Q: The target is YdiL, an uncharacterized Escherichia coli protein.

Target sequence: MNAYELQALRHIFAMTIDECATWIAQTGDSESWRQWENGKCAIPDRVVEQLLAMRQQRKKHLHAIIEKINNRIGNNTMRFFPDLTAFQRVYPDGNFIDWKIYQSVAAELYAHDLERLC

Starting minibinder: PRKLTQAEMLELFAEILEAWDEVEVNTEHFPPLVEGEDDPNYEARVIVTMRSADGEEEELEVSLSSEEELDEFQRKLGEIYNAYLERKRAQ

Predicted starting complex, target first:
């Protein structure tokens, strides 16, 4: 994973650098994260592994939903959950990372005209 | 929207397709957080909107409690819809 791929994944998950430092790197060190995205420092293997796991989980959700909606007649509308509290009312064991993955899947499906959002 | 059971909707859907000028189906859902696991808070709705050429509109709703229930209901609904399309093509 290079600096561009790191930044691209952060944009895909709609996360700030501070959120990534807190929830992915688990250090709260936003300056180190900036140095990884700027290519000034190598990205720690544990951070790469976590981001690749997130990307894989996102891909699994996306493909599962597309398969389901392709077997339905009519249109589809997916719940978006604009904040973590709303998400956790439906998914009590869901954390911040689960929520960002979920939102990124919903956003992509809307962008491809496969889901409306509610 | 008037709420129906799955069985009531399946019994009526063919007549709805014949009687109305426009019929739209929309599924409102949220997929499970973990694929293949049951979610006790799962809720999905299938909403059928019927419109006449003179602007009359009605909505019917069916609630589903699991992905399995939704998938089976949608399969049956699709069979009715495909049979309708085949009849119309033969005319």
């Amino acid at each position: 994973m290079n600096a561009y791929e790191l930044q691209a994944l952060r944009h895909i998950f709609a996360m700030t650098i501070d959120e990534c430092a807190t929830w992915i790197a688990q250090t709260g060190d936003s300056e180190s994260w900036r140095q990884w995205e700027n290519g000034k420092c190598a990205i720690p293997d544990r951070v790469v592994e976590q981001l690749l796991a997130m990307r894989q989980q996102r891909k699994k959700h996306l493909h599962a939903i597309i398969e389901k909606i392709n077997n339905r007649i009519g249109n589809n509308t997916m719940r978006f959950f604009p904040d973590l509290t709303a998400f956790q009312r439906v998914y009590p064991d869901g954390n911040f990372i689960d929520w960002k993955i979920y939102q990124s899947v919903a956003a992509e499906l809307y962008a491809h005209d496969l889901e409306r959002l509610c | 929207p008037r709420k129906l059971t799955q069985a009531e909707m399946l019994e009526l859907f063919a007549e709805i397709l014949e009687a109305w000028d426009e019929v739209e189906v929309n599924t409102e859902h949220f997929p499970p957080l973990v694929e293949g696991e049951d979610d006790p808070n799962y809720e999905a709705r299938v909403i059928v909107t019927m419109r006449s050429a003179d602007g009359e509109e009605e909505e019917l709703e069916v609630s589903l409690s699991s992905e399995e229930e939704l998938d089976e209901f949608q399969r049956k609904l699709g069979e009715i819809y495909n049979a309708y399309l085949e009849r119309k093509r033969a005319q």

All structures and binding changes here are computed predictions, not measurements. Which way does V25T+D71E shift the binder's affinity?

A: Neither way; predicted affinity is about the same, so the starting design stays the parent. T25 keeps valine's backbone pairing with target N75 but trades packing on target I73 for a hydrogen bond to its backbone. In the binder's second helix, E71 moves a salt bridge from target K68 to R72. These look like even exchanges.

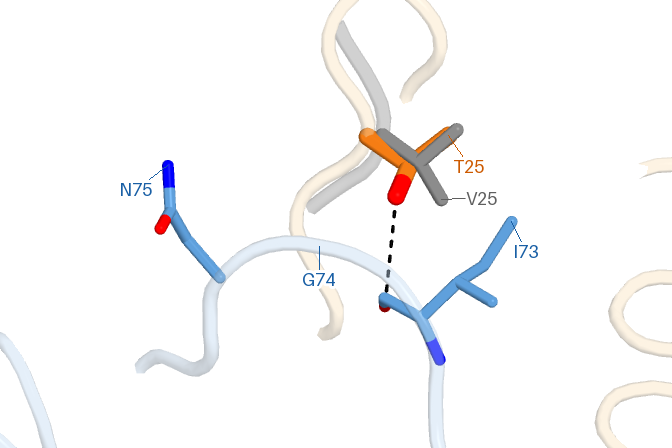
V25T beside target I73, G74 and N75, with the old side chain gray, the new one orange and target residues blue. Only one of the repeated predictions is pictured each time, with dashes for its possible hydrogen bonds; some don't hold up in repeat predictions, and the text doesn't count them.

Q: Would A7E+R75E be a step backward?

A: No, the prediction is more like standing still, and the parent stays. Neither helical position makes steady contact with the target before or after, which may be why the charge changes are tolerated.

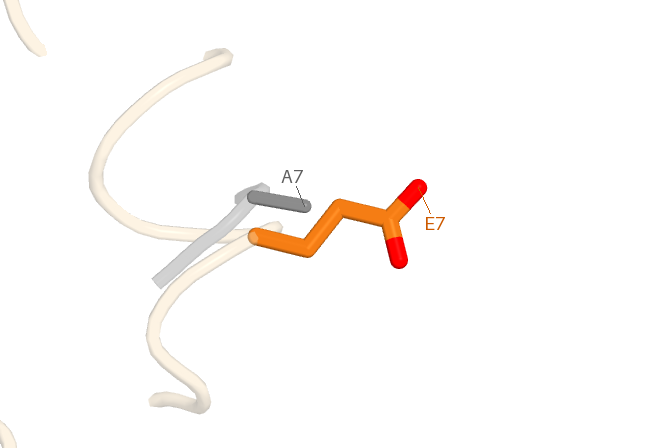
A7E, with no target residue near enough to draw.

Q: Before I order F30I+Q74Y, does it hurt binding?

A: No, it is predicted to be neutral, and neither substitution is kept. Loop residue I30 retains phenylalanine's contacts with target R79, V90 and Y91 and adds F81. In the second helix, Y74 lies against target R72 and I73 but loses glutamine's hydrogen bond to the I73 backbone. Gains and losses may cancel.

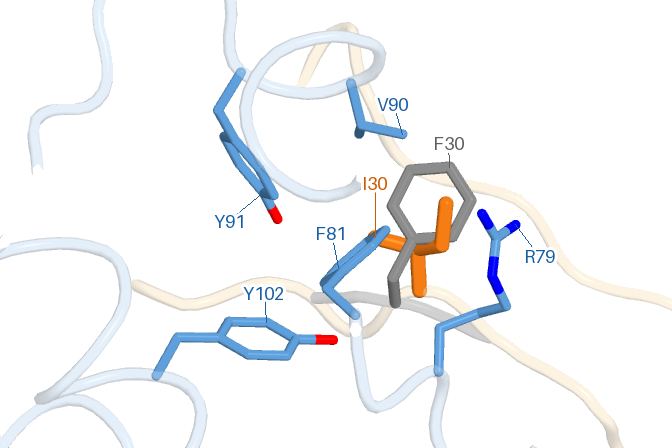
F30I among target R79, F81, V90, Y91 and Y102.

Q: Would T27Q+N41M be a gain or a loss?

A: A predicted loss, so the parent stands. On the first strand, Q27 keeps the backbone pairing with target N75 and T77 and adds a hydrogen bond to N76. Loop position 41 only grazes the target either way. Binder L33 loses its backbone hydrogen bond to target H61, but the contacts don't clearly explain the decline.

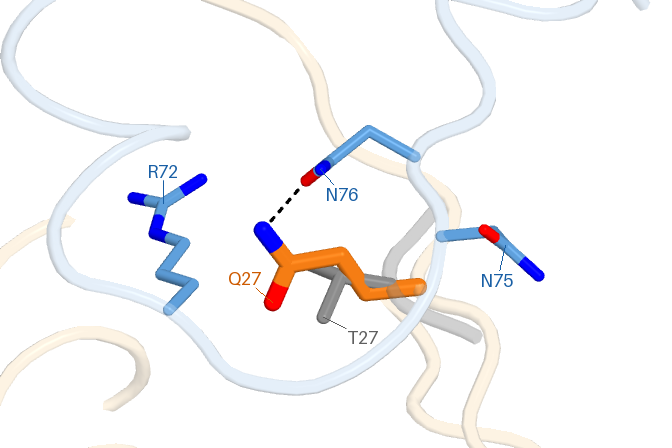
T27Q near target R72, N75 and N76.

Q: Is the H29Q+E35L mutant predicted to be the better binder?

A: No, it is predicted worse and is dropped. Strand residue H29 rests against target M78 and hydrogen-bonds to E115. Glutamine gives up both, along with backbone pairing to target R79, and bonds to target R72 instead. Those losses may outweigh the new packing of loop residue L35 on target K60, H61 and A64.

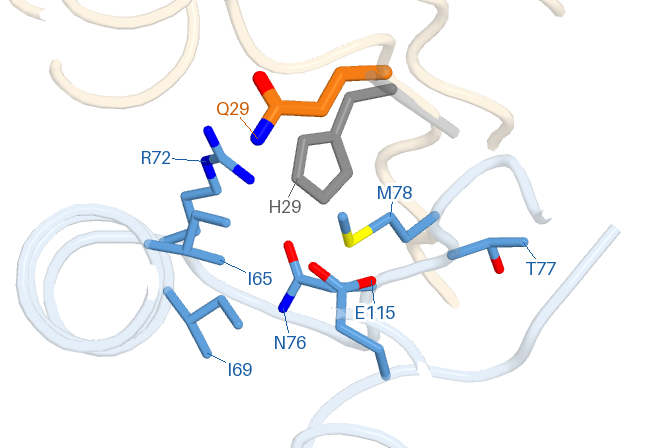
H29Q with target R72, T77, M78 and E115.

Q: N26D+F30N+E35P: keep or toss?

A: Keep; predicted binding improves, and this becomes the parent. D26 retains a hydrogen bond to target T77 and adds contacts with N75 and the N76 backbone. N30 gives up phenylalanine's packing on target V90 and Y91 but bonds to Y91 through its backbone. Where E35 hardly reached the target, P35 sits against its K60 and H61, and proline may also stiffen the loop. No single substitution can take the credit.

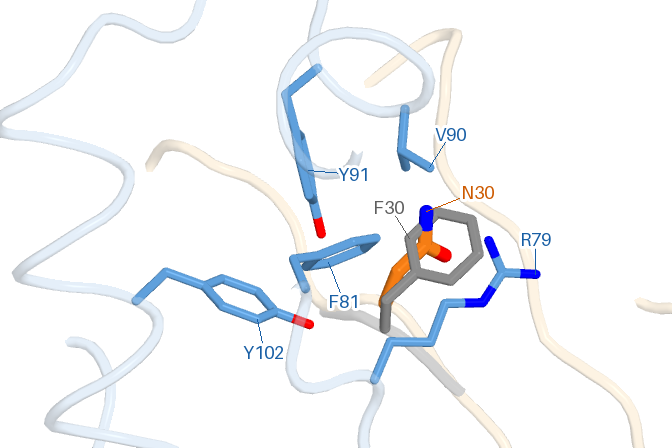
F30N beside target R79, V90 and Y91.

Q: Which direction does L33K+Q74M move affinity?

A: Downward; affinity is expected to drop, so both are discarded. K33 still touches target Y91 and D98 and adds F87 and G94, but a charge may suit these aromatic neighbors less than leucine does. M74 stays against target R72 while losing the hydrogen bond to the target's I73 backbone. Either could be responsible.

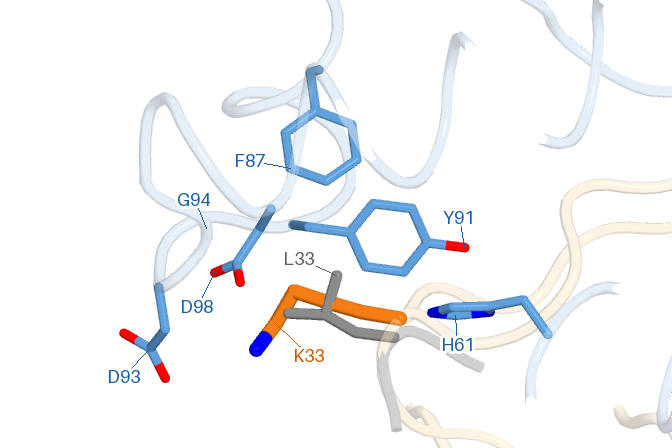
L33K among target H61, F87, Y91, G94 and D98.

Q: Would P32Q+Q74Y set the binder back?

A: Yes, predicted binding worsens sharply, and the parent stays. The mutant cannot be placed reliably on the target, so there are no new contacts to interpret. P32 only brushes target H61, yet its ring may hold the loop in shape. Q74Y was tolerated alongside F30I in the earlier parent, which casts suspicion on P32Q without isolating it.

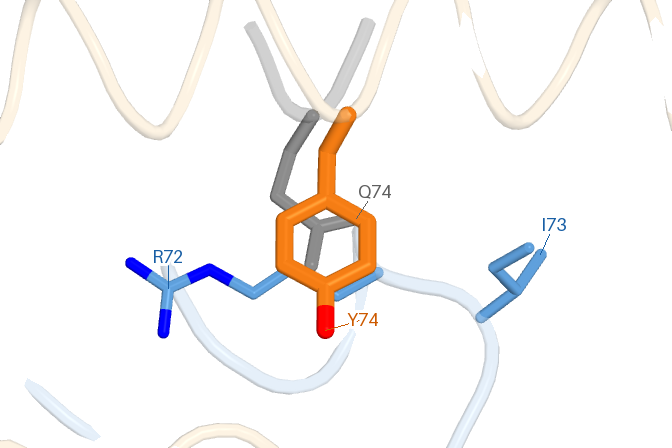
Q74Y with target R72 and I73.

Q: Before H29K+D39L goes on the order sheet, does it hurt?

A: Yes, modelled binding suffers badly, so leave it off. K29 gains a salt bridge to target E115 and backbone pairing with R79, but its positive charge lands near target R72, and repulsion may outweigh those gains. Loop residue L39 packs against target Y91, which aspartate only skimmed, while binder D26 loses its hydrogen bond to target T77.

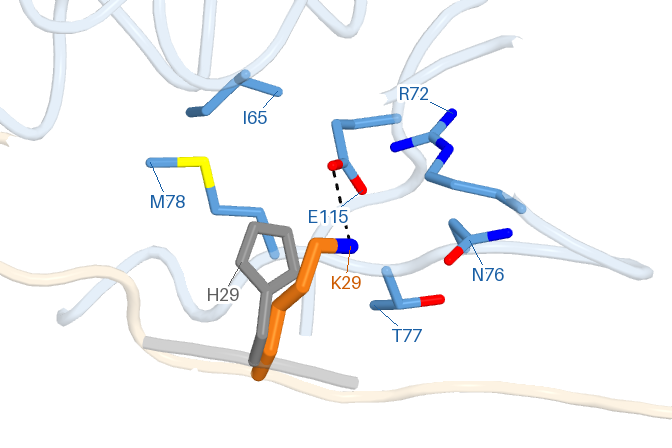
H29K near target R72, M78 and E115.

Q: Is H29Y+S65D a gain or a loss for binding?

A: A predicted gain, and both enter the parent. Y29 keeps the hydrogen bond to target E115, adds packing on T77 and M78, and extends the backbone pairing to R79. Tyrosine offers a broad ring and a hydroxyl without a positive charge. Binder loop position 65 has no steady target contact either way, so Y29 is the likelier contributor, though it is not tested alone.

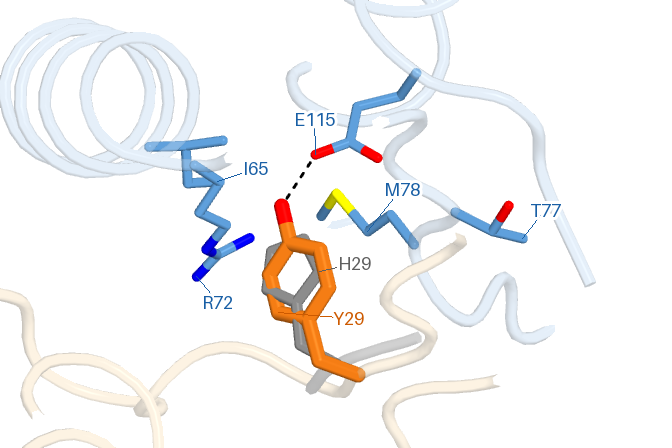
H29Y beside target T77, M78 and E115.

Q: Is E28L+N30M predicted to bind better?

A: No, worse, and the parent is unchanged. Strand residue L28 exchanges contact with target C118 for M78 and R79. M30 reaches target F81 and V90 but loses asparagine's packing on R79 and hydrogen bond to Y91. Binder Y29 also loses backbone pairing with target T77. The added nonpolar contact apparently fails to repay the lost hydrogen bonds.

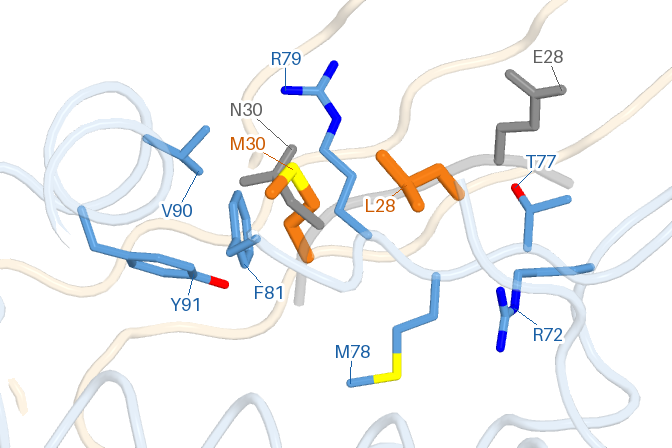
E28L+N30M with target T77, M78, R79, F81, V90 and Y91.

Q: D26V+Y29F+N30F: keep or toss?

A: Toss; predicted binding is far worse. Each substitution removes a hydrogen bond: D26 to target T77, Y29 to target E115, and N30 to target Y91. V26 is left with only glancing contact. Both phenylalanines find packing partners, but F29 loses backbone pairing with target R79. This stretch seems to need its polar groups, though their separate shares are unknown.

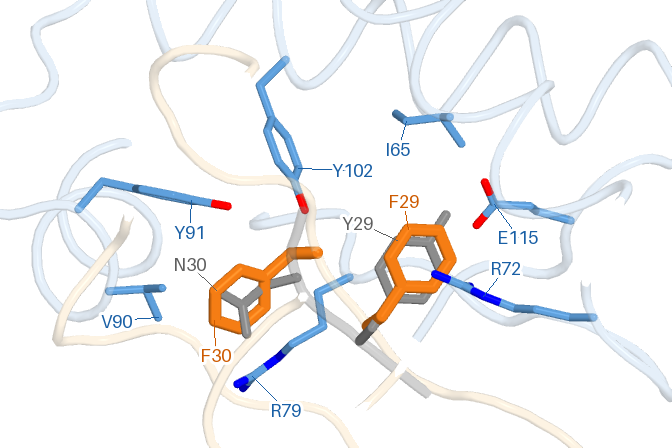
Y29F+N30F among target I65, R72, R79, Y91, Y102 and E115.

Q: Where does P35T+N41M send affinity?

A: Steeply downward in the prediction, so neither is kept. T35 leaves target K60 and H61 for Q57 and D98. M41 bonds to target V90 backbone to backbone, replacing asparagine's hydrogen bond and packing. Binder N30 and L33 lose their hydrogen bonds to target Y91 and H61, respectively, suggesting that the loop shifts unfavorably.

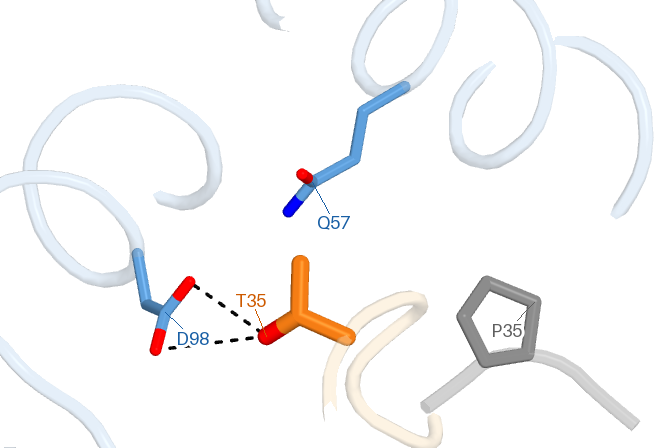
P35T near target Q57 and D98, with the old binder laid onto the new pose.

Q: Would D26N+N30L be a step backward?

A: Probably; the prediction leans toward weaker binding, and the parent stays. N26 keeps the hydrogen bond to target T77 but loses packing on N75. L30 nestles against target R79, F81, Y91 and Y102, but its side chain cannot hydrogen-bond to Y91, which may matter more than the extra packing.

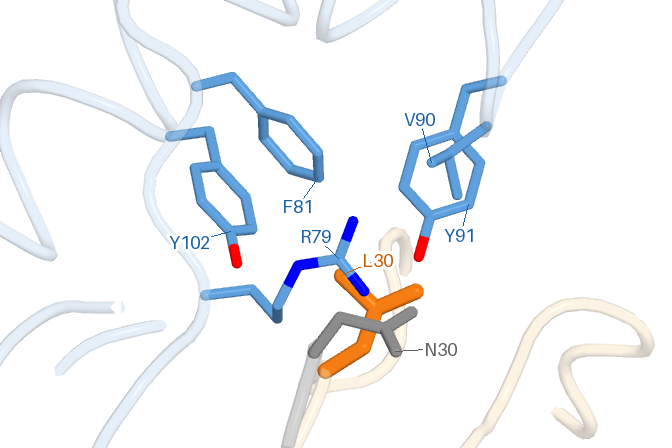
N30L among target R79, F81, V90, Y91 and Y102.

Q: Before I order E43D+R45H, does it harm binding?

A: No, it is predicted to help, and both are kept. E43 scarcely meets target R79, whereas the shorter D43 makes a salt bridge and a backbone hydrogen bond with it. Binder N30 gains a hydrogen bond to that arginine too. H45, on the second strand, only grazes it, but removing R45's positive charge may make the area more welcoming. The two effects cannot be separated.

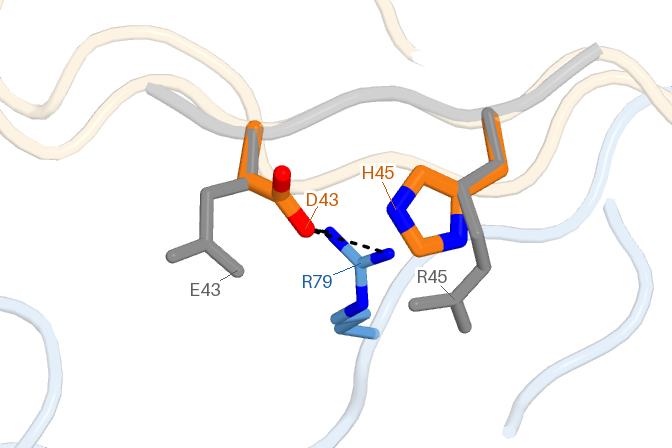
E43D+R45H beside target R79.

Q: Which design comes out best overall?

A: The one carrying N26D+H29Y+F30N+E35P+E43D+R45H+S65D. It is predicted to bind far better than the start, with a confidently modelled interface.

Final sequence: PRKLTQAEMLELFAEILEAWDEVEVDTEYNPPLVPGEDDPNYDAHVIVTMRSADGEEEELEVSLDSEEELDEFQRKLGEIYNAYLERKRAQ

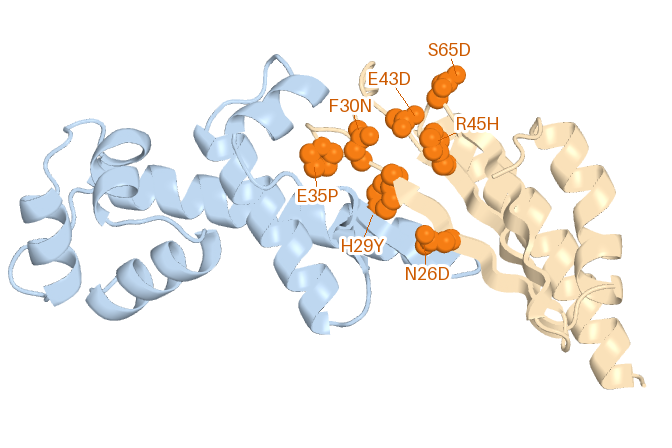
The final complex, with the target pale blue, the binder pale orange and side chains that differ from the start as orange spheres.

Q: What does this target want from a binder?

A: The predictions favor a strand, binder residues 25 to 29, whose backbone pairs with target N75, T77 and R79. They prefer side chains there and just beyond that both pack and hydrogen-bond: D26 to target T77, Y29 to target E115, and N30 to target R79 and Y91.

In the loop, they favor nonpolar P31 against target I65, M78 and Y102, L33 against target F87 and Y91, and P35 against target K60 and H61. Polar N41 bonds to the target's V90 backbone, and acidic D43 meets target R79. From the helices, binder F13, L77 and Y81 surround target I73, Q74 bonds to its backbone, and D71 pairs with target K68.

Since the substitutions come in groups, the cautions are inferences: avoid lysine at binder positions 29 and 33, glutamine at 27 and 29, methionine at 41, replacing the prolines at 32 and 35, and trading the hydrogen bonds at 26, 29 and 30 for hydrophobic bulk.